The target is COP9 signalosome subunit 2 from Strongyloidea, possibly a single domain of it.

Target sequence: MQDPFIREHLEELLTNIRTQVLLRLIKPYTRIRLQYLSQKLRISIAELKRLLVDTILDEGLPARIDEVDNILYVKPSERLEDPSLSIDAMNGWIEQTEKVLVAITTRNKE

Starting antibody Fv, with heavy (HC) and light (LC) chains each numbered sequentially: VH: EVQLVESGGGLVQPGGSLRLSCAASGFTSSYNHIHWVRQAPGKGLEWVGWILEYTGFTNYADSVKGRFTISADTSKNTAYLQMNSLRAEDTAVYYCARDDFSLPDEGAIDNYLVYWGQGTLVTVSS VL: DIQMTQSPSSLSASVGDRVTITCRASQDIDIFLAWYQQKPGKAPKLLIYSATSLQSGVPSRFSGSGSGTDFTLTISSLQPEDFATYYCQQSYGGLATFGQGTKVEIK

In silico complex, binder last:
Amino acid sequence: MQDPFIREHLEELLTNIRTQVLLRLIKPYTRIRLQYLSQKLRISIAELKRLLVDTILDEGLPARIDEVDNILYVKPSERLEDPSLSIDAMNGWIEQTEKVLVAITTRNKE
Amino acid sequence: EVQLVESGGGLVQPGGSLRLSCAASGFTSSYNHIHWVRQAPGKGLEWVGWILEYTGFTNYADSVKGRFTISADTSKNTAYLQMNSLRAEDTAVYYCARDDFSLPDEGAIDNYLVYWGQGTLVTVSS
Amino acid sequence: DIQMTQSPSSLSASVGDRVTITCRASQDIDIFLAWYQQKPGKAPKLLIYSATSLQSGVPSRFSGSGSGTDFTLTISSLQPEDFATYYCQQSYGGLATFGQGTKVEIK
């Protein structure tokens, strides 16, 4: 159970939680500005676009990205999996996971 | 000036078809949803569906799914409601309406009906 | 589908009265709710969006409150031009479901 194994597992967990937060955030909307999603997920626009592309391809999210105007269009009537946790709870998990990743990285430098 | 004008209403027999038009003027963007909302005589408002012209995405109320189709012609700034298999309970004034994606909000405002036409009457009777 | 239930179905009030209309959603719709006014023979007019935001050109005697499932439209001092039917409408998830309406009549 070495640092690379723990780091990889935590990064996978972080990605999974962010995907669930994304799916929850977009549920009310059919149009949403990427700047809004970036702010709510606390990631860069570039990281958000990668997350969105992966979610569209891997999770089958019926959506289109307008990269010129930075708008996500979501096709309604398709059911998405609903997370059991609130967005605030999931953001708390993201924050704690990120603190552990920083601690692991700092320890490796010493 | 922003305007929406419905046309194509009239008398039709049960089982028949009718196409309504919604001509828009004064709009500078195709980012807004175009909605159809109906009101039976003496009754409340009932949402029918919308189209987002930019993507072609549509959504419909369950009461009209499979019978009604919304489409748009970008070159004419016009949306259409194709109504098939009409029933007596489809008798109503049909409004077209648009939201306004530019309303003040930090990230998203979706499906609030800012602009309305005056409506066109559809009567389904033998 | 999300059902919207308005209360009361109708009310009678005098000019100057404070009028309160409620709307209940069958599930949590956060703040994604609008209020409309409709006068006979006219198209509806948007009053309030996002539960509490006053649309441009709407008098300040109109206000909205609530979130989640319970929402309220308040007219602080009813005017003669406010006799109309009022509708709530949810905008959650690409649906635009209306309540059944509340008719406000002069006493």
């Amino acid at each position: 159970m070495q640092d690379p194994f723990i780091r990889e597992h935590l990064e996978e967990l972080l990605t999974n939680i962010r995907t669930q937060v994304l799916l929850r955030l977009i549920k009310p909307y059919t149009r949403i500005r990427l700047q809004y999603l970036s702010q709510k997920l606390r990631i860069s626009i570039a990281e958000l676009k990668r997350l969105l592309v992966d979610t569209i391809l891997d999770e089958g999210l019926p959506a289109r990205i307008d990269e010129v105007d930075n708008i996500l269009y979501v096709k309604p009537s398709e059911r998405l999996e609903d997370p059991s946790l609130s967005i605030d709870a999931m953001n708390g998990w993201i924050e704690q996971t990120e603190k552990v990743l920083v601690a692991i990285t700092t320890r490796n430098k010493e | 000036e922003v305007q929406l004008v419905e046309s194509g209403g009239g008398l039709v027999q049960p089982g028949g078809s009718l196409r309504l038009s919604c001509a828009a003027s004064g709009f500078t963007s195709s980012y807004n949803h175009i909605h159809w909302v109906r009101q039976a005589p003496g009754k409340g408002l009932e949402w029918v569906g919308w189209i987002l012209e930019y993507t072609g995405f549509t959504n419909y109320a369950d009461s009209v799914k499979g019978r009604f189709t919304i489409s748009a012609d970008t070159s004419k700034n016009t949306a259409y409601l194709q109504m098939n298999s009409l029933r007596a309970e489809d008798t109503a004034v049909y409004y077209c309406a648009r939201d306004d994606f530019s309303l003040p909000d930090e990230g998203a405002i979706d499906n609030y009906l800012v602009y309305w036409g005056q409506g066109t009457l559809v009567t389904v009777s033998s | 589908d999300i059902q919207m239930t308005q209360s009361p179905s109708s009310l009678s009030a005098s000019v100057g009265d404070r009028v309160t209309i409620t709307c209940r959603a069958s599930q949590d719709i956060d703040i994604f709710l609008a209020w409309y006014q409709q006068k006979p023979g006219k198209a509806p007019k948007l009053l309030i969006y996002s539960a509490t935001s006053l649309q441009s050109g709407v008098p300040s005697r109109f206000s909205g409150s609530g979130s989640g499932t319970d929402f309220t439209l308040t007219i602080s001092s009813l005017q003669p031009e406010d006799f109309a039917t009022y509708y709530c409408q949810q905008s959650y998830g690409g649906l635009a479901t209306f309540g059944q309406g509340t008719k406000v009549e002069i006493k």

All structures and binding changes here are a model's predictions for each variant, not measurements.

What happens when HC Tyr54 to Ala is paired with HC Phe57 to Tyr? By the model, the antibody is more likely to bind, and this variant becomes the parent sequence. HC Tyr54 lies against target Asp66 and Tyr73, whereas the small alanine reaches only Tyr73. The new HC Tyr57 keeps an aromatic ring on target Tyr73, Val74 and Lys75, though its contact with Arg64 drops out here. These contacts do not explain the gain, and neither mutation can be credited alone.

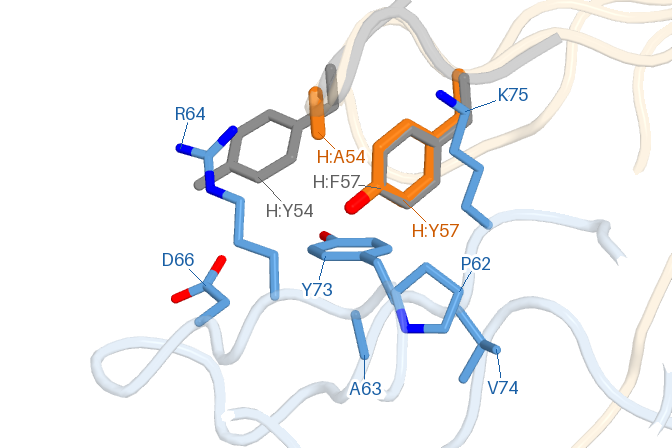
HC Tyr54 to Ala and HC Phe57 to Tyr near target Arg64, Asp66 and Tyr73, with old side chains gray, new ones orange and target residues blue. The close-ups each come from a single predicted structure, whose polar contacts are dashed; the text goes by what most predictions agree on, which may be fewer bonds.

How do HC His33 to Asp and HC Glu106 to Trp fare together? The model finds binding less likely, so the parent sequence stays. HC Asp33 forms a salt bridge with target Arg31 but gives up histidine's hydrogen bonds to target Thr30 and Arg31. HC Trp106 rests on target Gln39 instead of Tyr36, and HC Tyr57 slips off target Tyr73 and Val74. The new charge pair apparently cannot offset these losses.

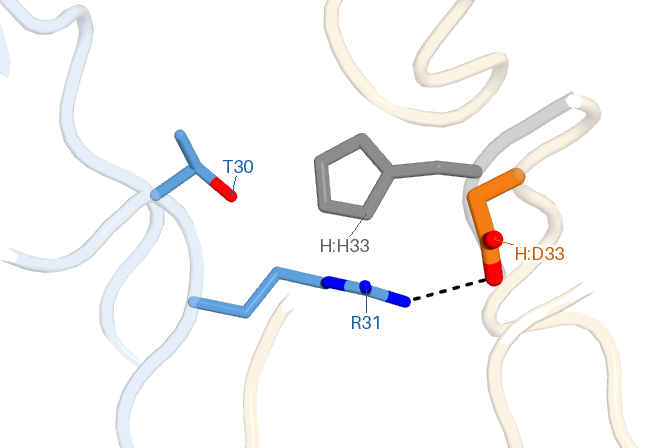
HC His33 to Asp beside target Thr30 and Arg31.

What does HC Thr55 to Val do on its own? The predicted chance of binding is about the same, and threonine stays. Both side chains sit against target Arg64 and Tyr73. Valine has the same branched shape, with a methyl in place of the hydroxyl, which probably lets it fill the same space.

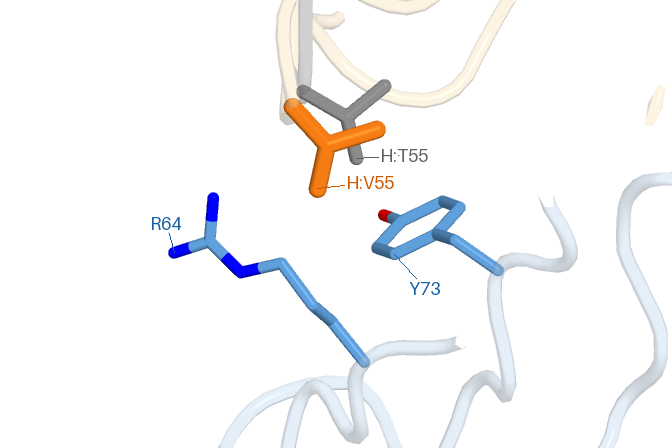
HC Thr55 to Val next to target Arg64 and Tyr73.

What follows from HC Gly107 to Gln? The model sees no real difference, and the mutation is set aside. In this parent sequence the glycine only grazes target Arg33 and Tyr36, and glutamine merely brushes Tyr36, so its amide seems to find no useful partner.

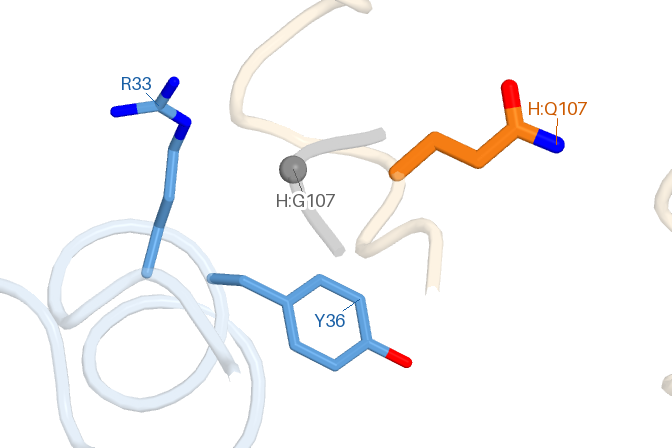
HC Gly107 to Gln with target Arg33 and Tyr36.

And HC Gly107 to Glu? Binding is about as likely as before, by the model, so glycine remains. Like glutamine, glutamate makes only glancing contact with target Tyr36. Although it is negatively charged, it forms no salt bridge with nearby target Arg33.

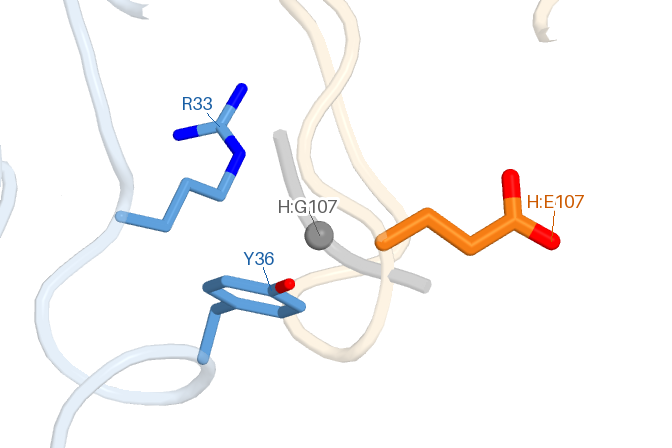
HC Gly107 to Glu with target Arg33 and Tyr36.

Where does a step combining HC Glu106 to Ser and HC Asn111 to Asp lead? This variant is predicted to be far less likely to bind and is dropped. HC Asp111 makes a salt bridge with target Arg31, which the asparagine hardly reaches. However, the short HC Ser106 loses the contact with target Tyr36, while HC Asp110 loses its packing against target Tyr29 and its hydrogen bond to the Thr30 backbone. A second acid beside HC Asp110 may unsettle the loop, though the serine could also be responsible.

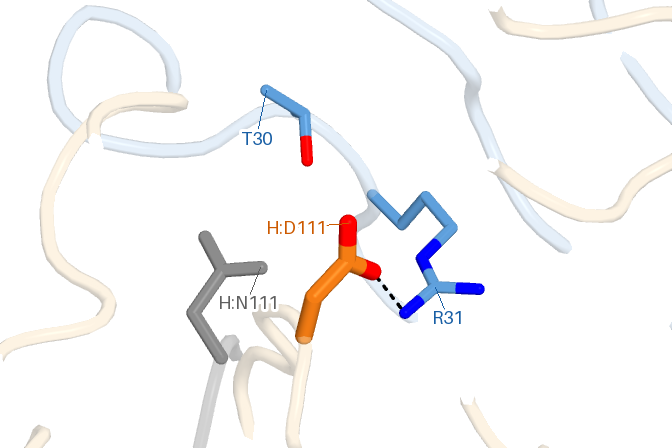
HC Asn111 to Asp near target Thr30 and Arg31.

What comes of HC Asp99 to Gln with HC Ile109 to Ser? Binding becomes far less likely in the model, and neither is kept. In the parent sequence, HC Asp99 forms a salt bridge with target Arg31, and the backbone of HC Ile109 hydrogen bonds to the same arginine. The variant cannot be placed reliably on the target, so its contacts are unknown. Losing the charge, or hydrophobic support for the loop, could plausibly account for the decline.

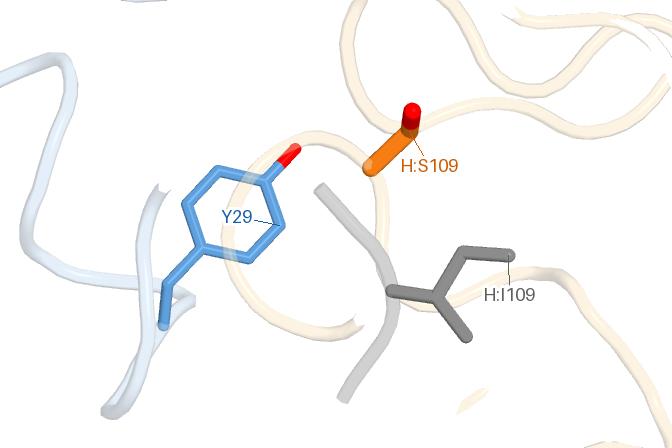
HC Ile109 to Ser shown with target Tyr29.

How does the design respond to HC Tyr31 to Lys? It is more likely to bind, according to the model, and lysine joins the parent sequence. The tyrosine lies against target Ile71 and Tyr73. Lysine keeps the Ile71 contact and the backbone hydrogen bond to target Arg31, and adds a salt bridge with target Asp69. Its hydrocarbon stem and positive tip seem well suited to a hydrophobic residue beside an acid. Nearby, HC Thr55 gains a backbone hydrogen bond to target Arg64.

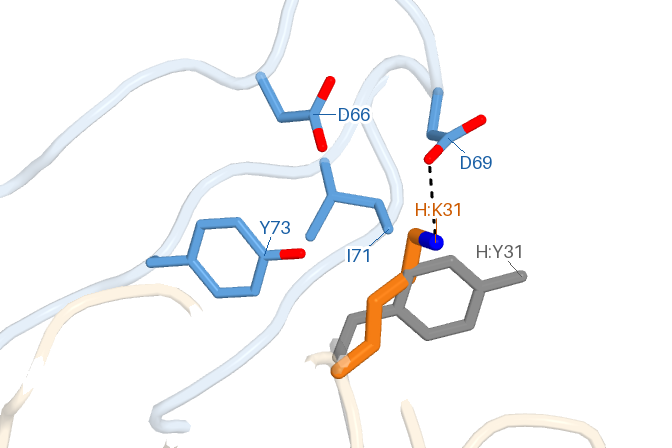
HC Tyr31 to Lys among target Asp66, Asp69, Ile71 and Tyr73.

What if HC His33 to Asp is joined by HC Asn111 to Val? The model makes this pair far less likely to bind, and it is discarded. HC Asp33 again trades hydrogen bonds to target Thr30 and Arg31 for a salt bridge, while HC Val111 only skims Thr30. HC Lys31 gains a salt bridge with target Asp66 but stops packing against Asp69 and Ile71. Both steps containing HC Asp33 lose ground, which suggests that histidine matters, although neither isolates it.

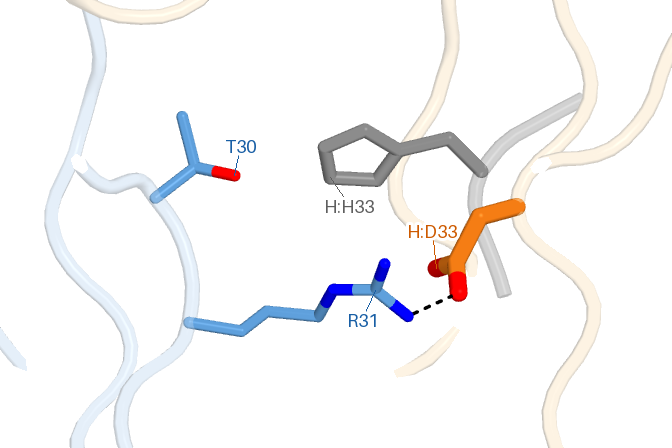
HC His33 to Asp with target Thr30 and Arg31.

What is the effect of HC Thr55 to Val plus HC Ile109 to Leu? Binding is predicted to be less likely, leaving the parent sequence unchanged. HC Val55 still touches target Arg64 and Tyr73 but lacks the backbone hydrogen bond to Arg64. Both HC Leu109 and HC Lys31 lose backbone hydrogen bonds to target Arg31. Leucine's different branching may shift its loop, but that mutation is not tested alone.

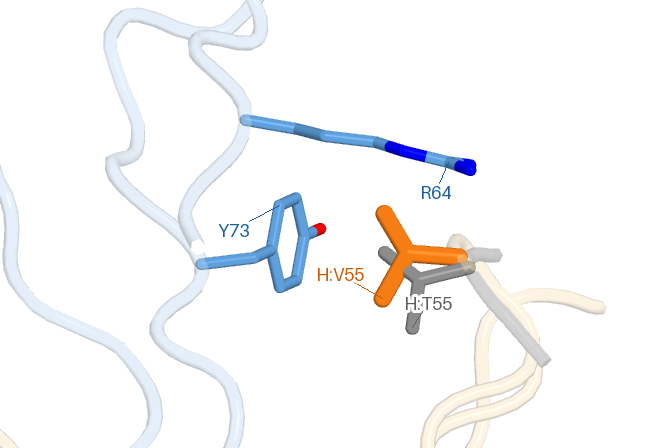
HC Thr55 to Val beside target Arg64 and Tyr73.

How does HC Tyr57 to Gln work out alongside LC Phe32 to Leu? By the model, the antibody is less likely to bind, so both aromatic residues stay. HC Tyr57 spans target Arg64, Tyr73, Val74 and Lys75, while glutamine reaches only Lys75, and HC Trp50 and Asn59 also let go of target Pro76. LC Leu32 preserves the contacts with target Pro28 and Tyr29. The missing HC ring therefore looks the likelier cause.

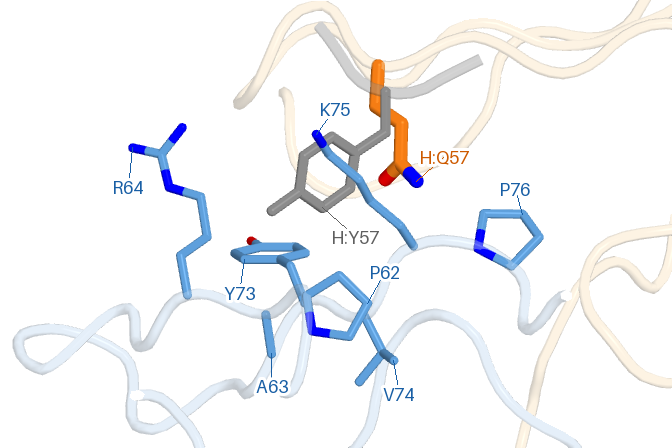
HC Tyr57 to Gln near target Arg64 and Tyr73 through Pro76.

What about HC Asn32 to Asp together with HC Thr55 to Val? The model rates binding as more likely, and both mutations enter the parent sequence. HC Asp32, like the asparagine, has only marginal contact with target Arg31. HC Val55 stays against target Arg64 and Tyr73 without the backbone hydrogen bond, and HC Ala54 regains Tyr73. The contacts offer no clear explanation. Since valine alone was neutral in an earlier parent sequence, longer-range attraction between the aspartate and target Arg31 is one possibility, but the gain belongs to the pair.

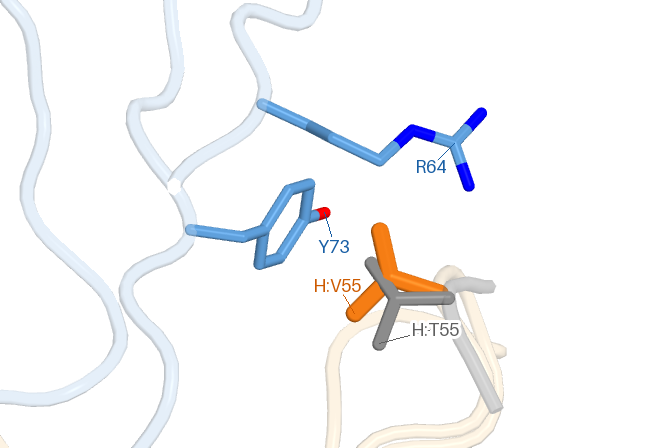
HC Thr55 to Val shown with target Arg64 and Tyr73.

What results from HC Leu52 to Pro and HC Ala108 to Leu? The variant is far less likely to bind in the model and goes no further. HC Leu52 leans on target Tyr73, whereas proline makes no lasting contact. HC Ala108 fits against target Tyr29 and Tyr36, but the larger leucine scarcely meets Tyr29. Proline may distort its loop, and leucine may be too bulky for the alanine's niche.

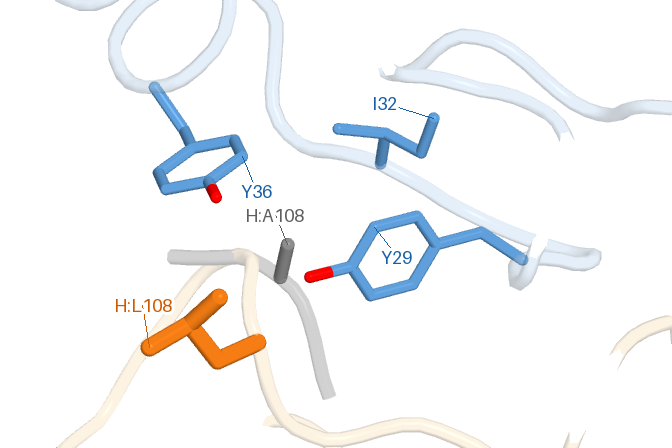
HC Ala108 to Leu near target Tyr29, Ile32 and Tyr36.

What happens with HC Phe101 to Asp and HC Gly107 to Trp? The model considers binding less likely, and the parent sequence stands. HC Asp101 retains a backbone hydrogen bond to target Arg33 but loses the ring's packing against target Arg31, Arg33 and Ile71. HC Gly107 by now bonds backbone to backbone with Arg33, while tryptophan finds no stable contact. A new salt bridge from HC Asp105 to target Arg33 appears insufficient to compensate.

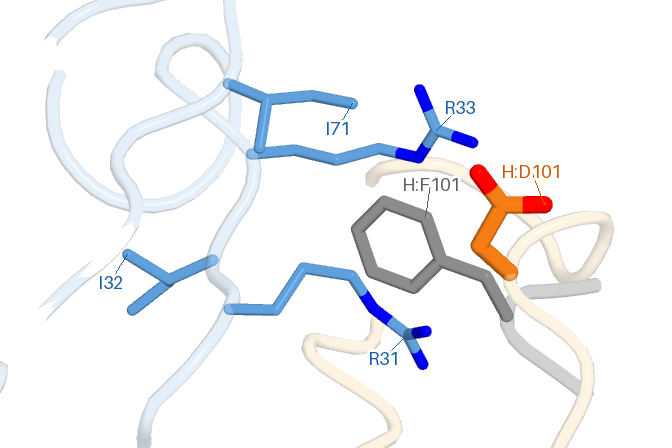
HC Phe101 to Asp among target Arg31, Ile32, Arg33 and Ile71.

The best design carries five HC mutations: Tyr31 to Lys, Asn32 to Asp, Tyr54 to Ala, Thr55 to Val and Phe57 to Tyr. By the model, it is far more likely to bind than the start, and its interface is predicted with confidence.

Final sequence: VH: EVQLVESGGGLVQPGGSLRLSCAASGFTSSKDHIHWVRQAPGKGLEWVGWILEAVGYTNYADSVKGRFTISADTSKNTAYLQMNSLRAEDTAVYYCARDDFSLPDEGAIDNYLVYWGQGTLVTVSS VL: DIQMTQSPSSLSASVGDRVTITCRASQDIDIFLAWYQQKPGKAPKLLIYSATSLQSGVPSRFSGSGSGTDFTLTISSLQPEDFATYYCQQSYGGLATFGQGTKVEIK

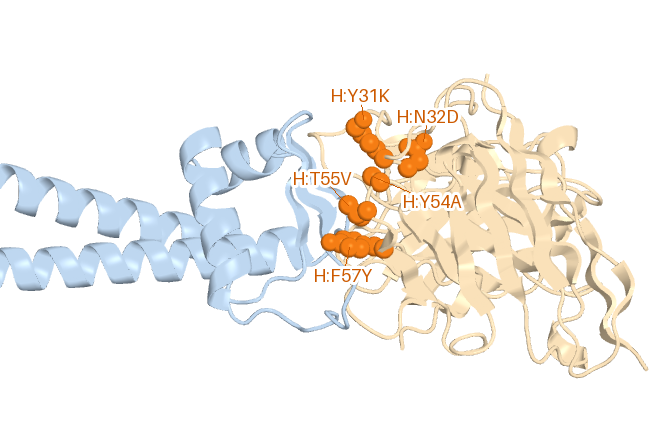
The whole final complex, with the target pale blue, the binder pale orange and side chains that differ from the start as orange spheres.

For this target, the predictions favor a polar network around target Thr30 and Arg31, supplied by HC His33, Asp99 and Asp110. They also favor a long positive side chain at HC 31 facing target Asp69, the only gain traced to a single mutation. Aromatic rings suit HC 57 and 101, while HC Leu52, Ala54 and Val55 give target Tyr73 a compact hydrophobic cover. HC Glu106 meets target Tyr36 and Lys40, small HC Ala108 fits beside target Tyr29, and LC Phe32, Tyr92 and Gly93 hold target Pro28. HC Asp32 is favored in company with Val55.

The warnings are less certain because they come from paired mutations. The predictions lean against removing the rings at HC 57 and 101, replacing HC Glu106 or Ile109, placing proline at HC 52 or enlarging HC 108. They also lean against aspartate at HC 33 or 111, where a new salt bridge to target Arg31 comes with the loss of existing hydrogen bonds.